User: The target is the chaperone modulatory protein CbpM from Betaproteobacteria, possibly just one domain of it: MRTPNQRHSHEEWEHTTEEVDLKIVQLAVMCNIRLLEPGVINRVLDNDTSLCHSDHQGAFEQLRGMVFLHYEIQKRLAGELGAADAAEVVARVRQHLLVRVGTQLGTPR
The starting binder is a nanobody: QVQLQESGGGLVQAGGSLRLSCAVSGIKLRYAIVYWYRQAPGKQRELVAIITVDGDAHYADSAKGRFTISRDNTKNTVYLQMDNLKPEDTAVYYCNAAIVLQEYWGQGTQVTVSS
Where do they meet?

Expert: On a mostly helical surface of the target, which includes nonpolar I24, I41 and L45, aromatic Y71, charged D46, K75 and R94, and a loop from L35 to G39. The nanobody uses its three binding loops, CDR1 to CDR3, and a little framework. Numbering is sequential along each chain, rather than following an antibody scheme. All structures and binding outcomes here are computed predictions, not measurements.

User: True or false: the H58T variant is predicted to outperform the starting design.

Expert: False, the two tie. In the binder's CDR2, H58 rests against target A78, while threonine rests against A83 instead. Trading one small nonpolar contact for another seems to make little difference, and H58 stays.

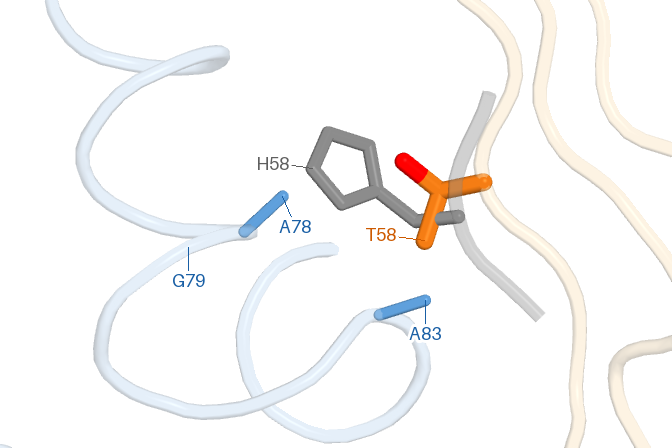
H58T near target A78, G79 and A83, with the old side chain gray, the new one orange and target residues blue. Dashes in these pictures mark polar contacts in a single prediction; some don't hold up in repeat predictions, and the text doesn't count them.

User: Does K28R leave the predicted affinity intact?

Expert: Yes, it is intact. Like lysine, arginine at this CDR1 position forms a salt bridge with target D46, lies against N42 and makes a backbone hydrogen bond with it. The chemistry is much the same, and K28 stays.

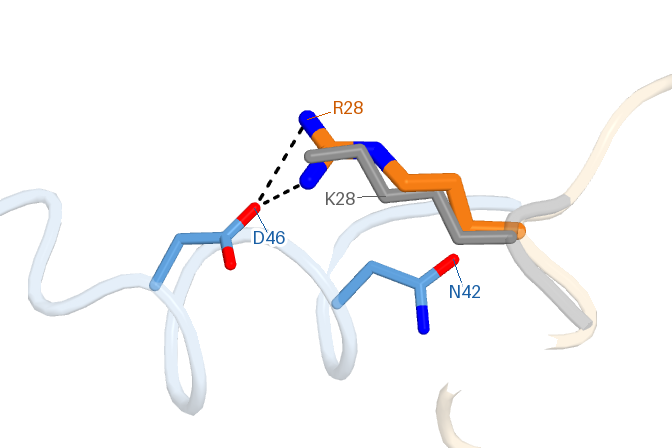
K28R beside target N42 and D46.

User: Describe the change in predicted affinity from L101Y.

Expert: It holds steady. L101 in CDR3 touches target L97. Tyrosine keeps that contact, reaches target L36 and L105, and hydrogen bonds to D21, while the binder's V100 trades target I24 for I41. The extra contacts bring no clear gain, so leucine remains.

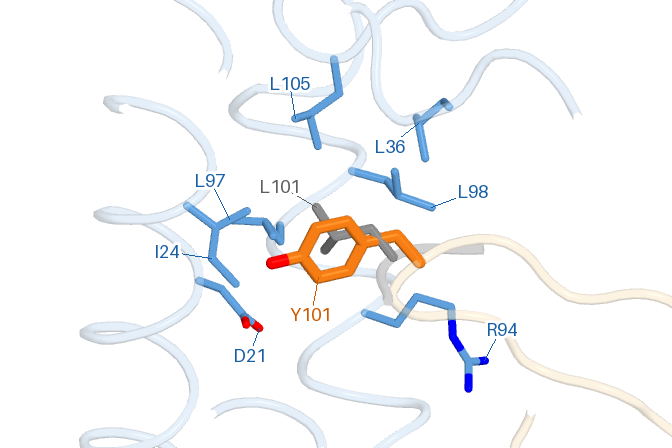
L101Y among target D21, L36, L97 and L105.

User: Does V100A do anything to predicted binding?

Expert: Yes, it weakens it severely. V100 in CDR3 nestles against target I24, H70 and Y71. With alanine, no reliable bound arrangement emerges, probably because a lone methyl group cannot fill that space.

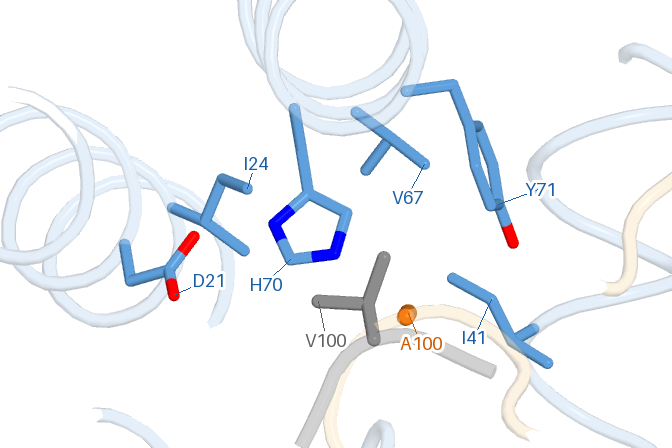
V100A with target I24, H70 and Y71.

User: Does V100I leave predicted binding unchanged?

Expert: Yes, essentially unchanged. Isoleucine still meets target I24 and H70, and touches I41 in place of Y71. The position appears to need a branched nonpolar side chain, with nothing gained beyond valine's size. V100 stays.

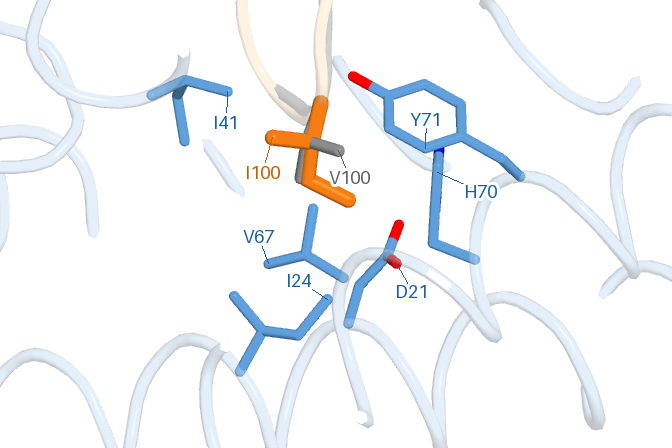
V100I with target I24, I41, H70 and Y71.

User: What is the predicted effect of V100A together with E103L?

Expert: Negative, and strongly so. Besides shrinking V100, this removes the charge that lets E103 in CDR3 form a salt bridge with target R94. The complex cannot be modelled with confidence, but V100A does that alone, so the cost of E103L is unknown.

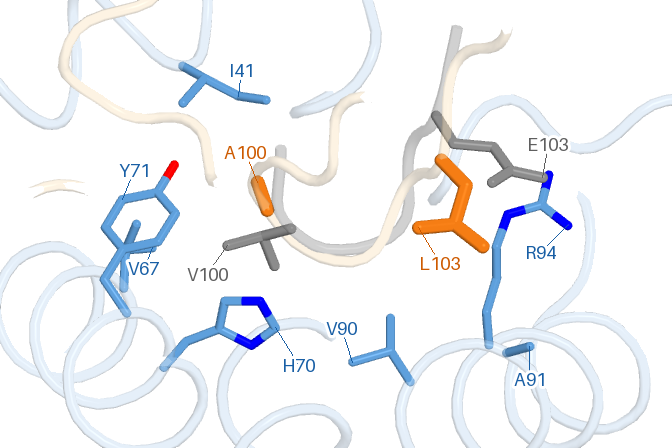
V100A and E103L near target H70, Y71 and R94.

User: True or false: the variant with Y31H and Y35F is predicted to outperform the best design so far.

Expert: False, it falls far behind, with no dependable placement on the target. Y31 in CDR1 lies against target N42, L45 and D46, hydrogen bonds to D46, and has a backbone hydrogen bond with Y71. The binder's Y35 touches target A87. Histidine shortens the reach of one and phenylalanine removes the hydroxyl of the other, and either could be responsible.

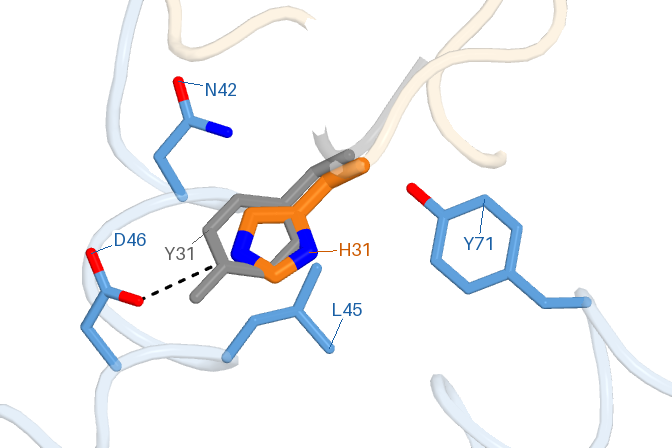
Y31H beside target N42, L45, D46 and Y71.

User: Does Y31L alone leave the predicted affinity intact?

Expert: No, it drops sharply, and again the binder's placement is uncertain. Leucine is nonpolar but has neither the broad ring nor the hydroxyl that can reach target D46. This isolates the binder's Y31 as important, plausibly for both features.

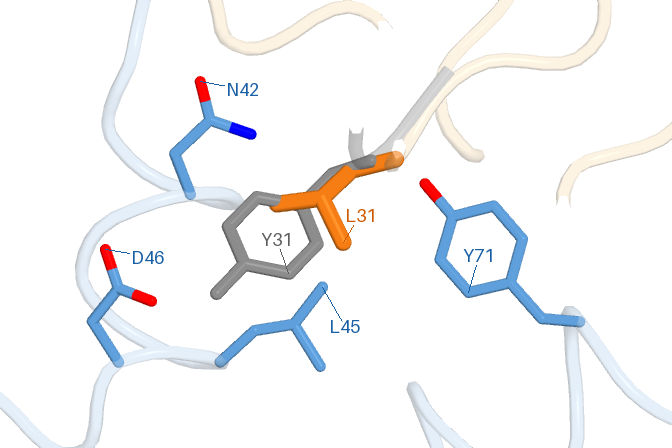
Y31L beside target N42, L45, D46 and Y71.

User: Describe the change in predicted affinity from H58T with L101M.

Expert: It falls, and no trustworthy complex emerges. H58T is neutral alone, which points to L101M or the combination. Flexible methionine may sit less firmly against target L97 than leucine or tyrosine does, but there are no contacts to confirm that.

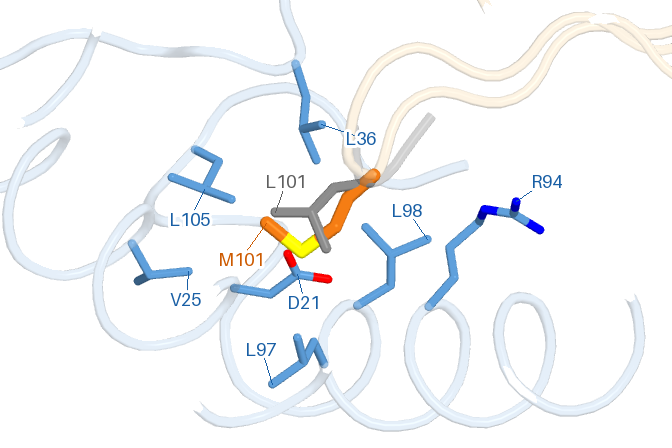
L101M near target L36, L97 and L98.

User: Does L101R with E103D do anything to predicted binding?

Expert: Yes, it weakens it greatly, leaving no credible bound structure. Arginine brings a charge to the nonpolar contact with target L97, and aspartate shortens the acid that reaches target R94. Both are plausible costs, and this variant cannot separate them.

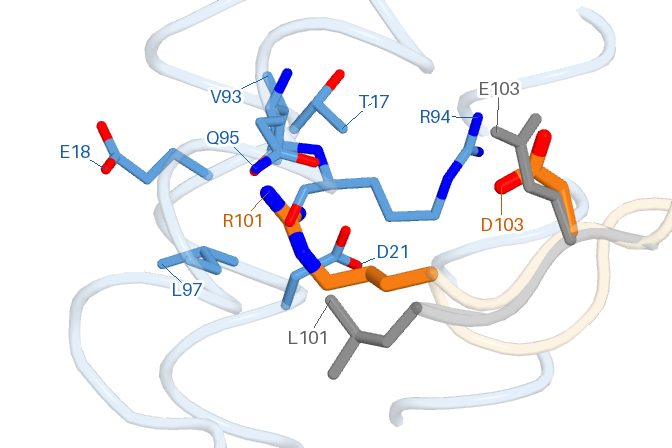
L101R and E103D laid onto the earlier design's pose, near target D21, R94 and L97.

User: Does H58E with Q102T leave predicted binding unchanged?

Expert: Yes, about unchanged. E58 touches target A83 rather than A78. In CDR3, Q102 hydrogen bonds to the backbone of target L35 and L36, whereas threonine only leans on L36. Those bonds seem dispensable, unless other shifts offset their loss. Neither replacement is kept.

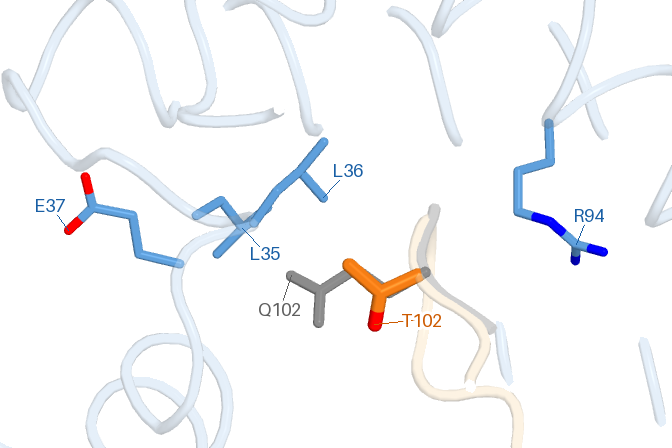
Q102T beside target L35, L36 and E37.

User: What is the predicted effect of H58N?

Expert: Neutral. Asparagine only grazes target A78 and A83, suggesting that histidine's contact with A78 contributes little. The starting sequence remains the best design so far.

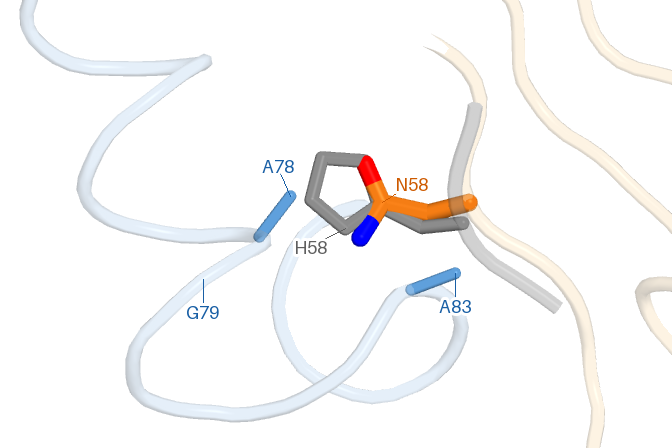
H58N near target A78, G79 and A83.

User: True or false: the I33T variant is predicted to outperform the best design so far.

Expert: True, it does. I33 in CDR1 presses against target Y71 and Q74. Threonine gives up that packing and hydrogen bonds to Q74. It retains a branched shape while offering the glutamine a polar partner, which likely explains the gain. I33T is carried forward.

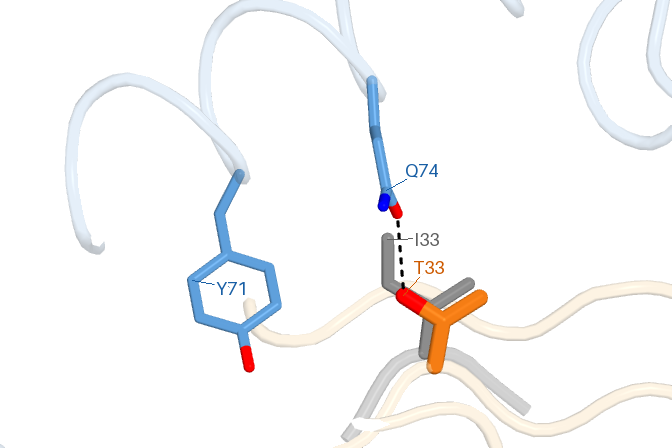
I33T beside target Y71 and Q74.

User: Does adding H58Y and I99M leave the predicted affinity intact?

Expert: It actually increases, by a large margin. Y58 lies on target A78, where histidine was touching both A78 and A83, and M99 in CDR3 meets target I41 as isoleucine did. Elsewhere, the binder's framework L47 gains target A87 and its L101 gains R94, while a few other contacts go. The larger ring or flexible methionine may seat the binder better, but the contacts do not explain so large a gain. Both are kept, and neither can take sole credit.

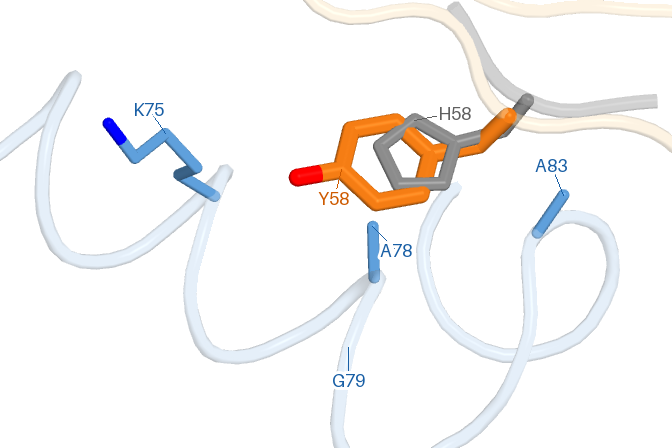
H58Y near target K75, A78 and A83.

User: Describe the change in predicted affinity from Q102E.

Expert: It rises greatly. In the best design so far, Q102 touches target L36 and hydrogen bonds to the backbone of L35. Glutamate rests on target L36 and P38 and bonds to the backbone of G39, V40 and I41, where a helix begins. A helix's first turn exposes backbone NH groups and carries partial positive charge, so a carboxylate probably caps it well. The binder's V100 also gains a backbone hydrogen bond with target R94. Q102E is carried forward.

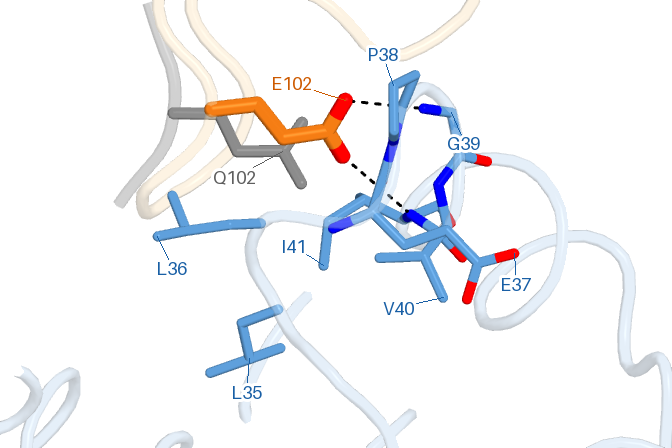
Q102E beside the target stretch from L35 to I41.

User: Does E102W do anything to predicted binding?

Expert: Yes, it weakens it. Tryptophan loses the hydrogen bonds to the start of the target helix and merely brushes L35, L36, I41 and R94. Bulk apparently cannot substitute for the carboxylate, even with a new salt bridge between the binder's R30 and target D46. E102 stays.

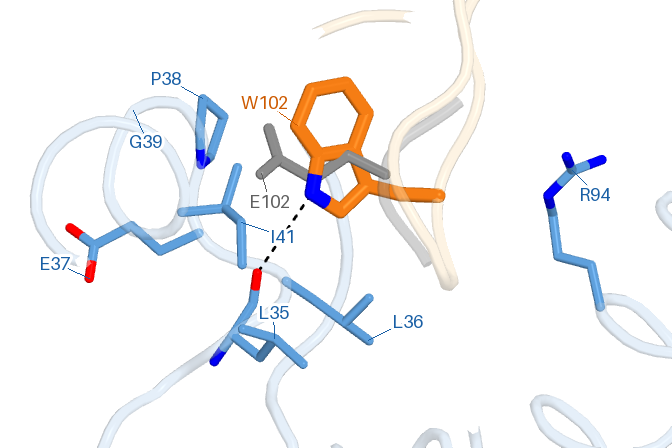
E102W near target L35, L36, G39, I41 and R94.

User: Does K28Y leave predicted binding unchanged?

Expert: Yes, unchanged. In the best design so far, K28 has only its backbone hydrogen bond with target N42. Tyrosine preserves it and adds some packing on N42. Since arginine is tolerated too, the side chain seems to matter little, and K28 stays.

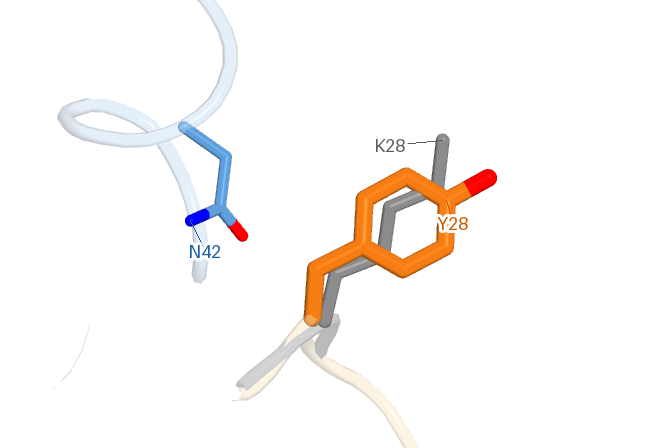
K28Y beside target N42.

User: What is the predicted effect of Y31I with E103W?

Expert: Negative, by a wide margin. I31 touches target I41, N42 and L45 but loses D46. W103 spreads over target R94, L97 and L98 but cannot form the salt bridge. The binder's K28 and T33 also lose their hydrogen bonds. Added nonpolar contact seems a poor trade for these polar pairings, though the blame cannot be divided. Neither replacement is kept.

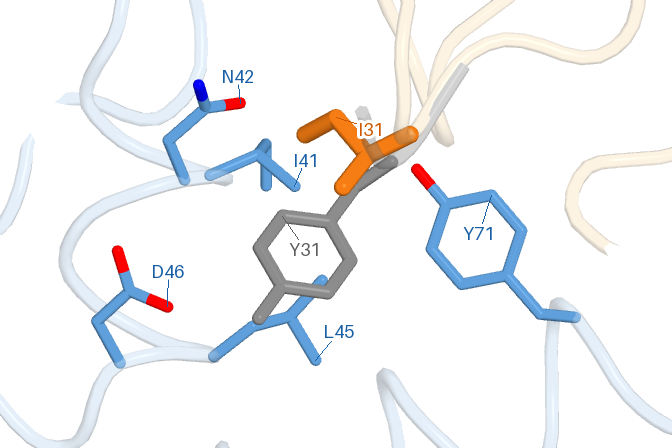
Y31I among target I41, N42, L45, D46 and Y71.

User: True or false: the D56E variant is predicted to outperform the best design so far.

Expert: False, the two tie. Either acid at this CDR2 position forms a salt bridge with target K75, whose flexible side chain presumably accommodates both lengths. D56 stays.

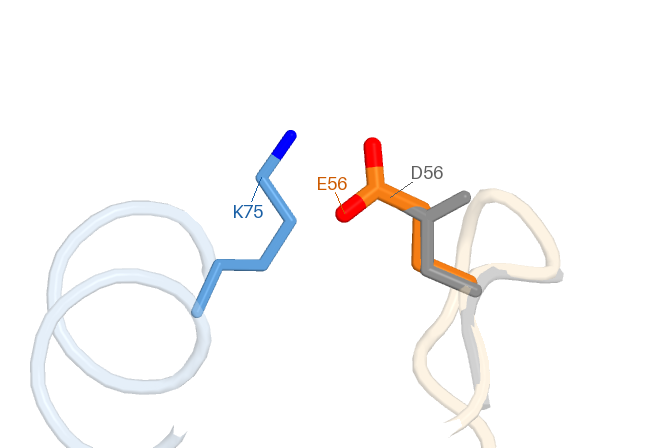
D56E beside target K75.

User: Which design is best overall?

Expert: The one carrying I33T, H58Y, I99M and Q102E. Its interface is modelled with confidence, and it is predicted to bind far better than the starting design.
Its sequence is: QVQLQESGGGLVQAGGSLRLSCAVSGIKLRYATVYWYRQAPGKQRELVAIITVDGDAYYADSAKGRFTISRDNTKNTVYLQMDNLKPEDTAVYYCNAAMVLEEYWGQGTQVTVSS

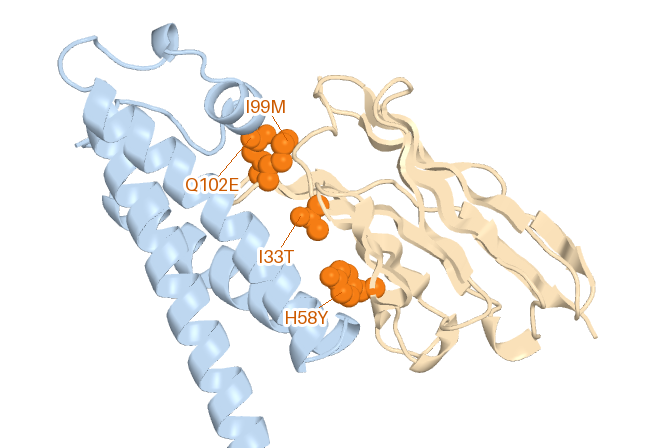
The final complex, with the target pale blue, the binder pale orange and the side chains that differ from the start as orange spheres.

User: What does this target want from a binder?

Expert: The predictions favor a nonpolar core with well-placed polar partners around it. In CDR3, that means valine or isoleucine at 100 against target I24, I41 and H70, and glutamate at 102 to cap the helix after target G39. In CDR1, they favor Y31 spanning target N42, L45 and D46, and T33 bonding to target Q74. The binder's Y58 and M99, on target A78 and I41, are favored as a pair.

The best design also pairs its E103 with target R94, and its D54 and D56 with target K75, though no variant isolates the value of those charges. Binder position 28 is permissive, 56 accepts either acid, and 101 accepts leucine or tyrosine.

The predictions argue against shrinking V100, replacing Y31 or putting tryptophan at 102. Methionine or arginine at 101 and replacements of E103 are suspect, but appear only in combinations. Extra contacts alone do not ensure better predicted binding; matching the chemistry of the nearby target groups seems to count for more.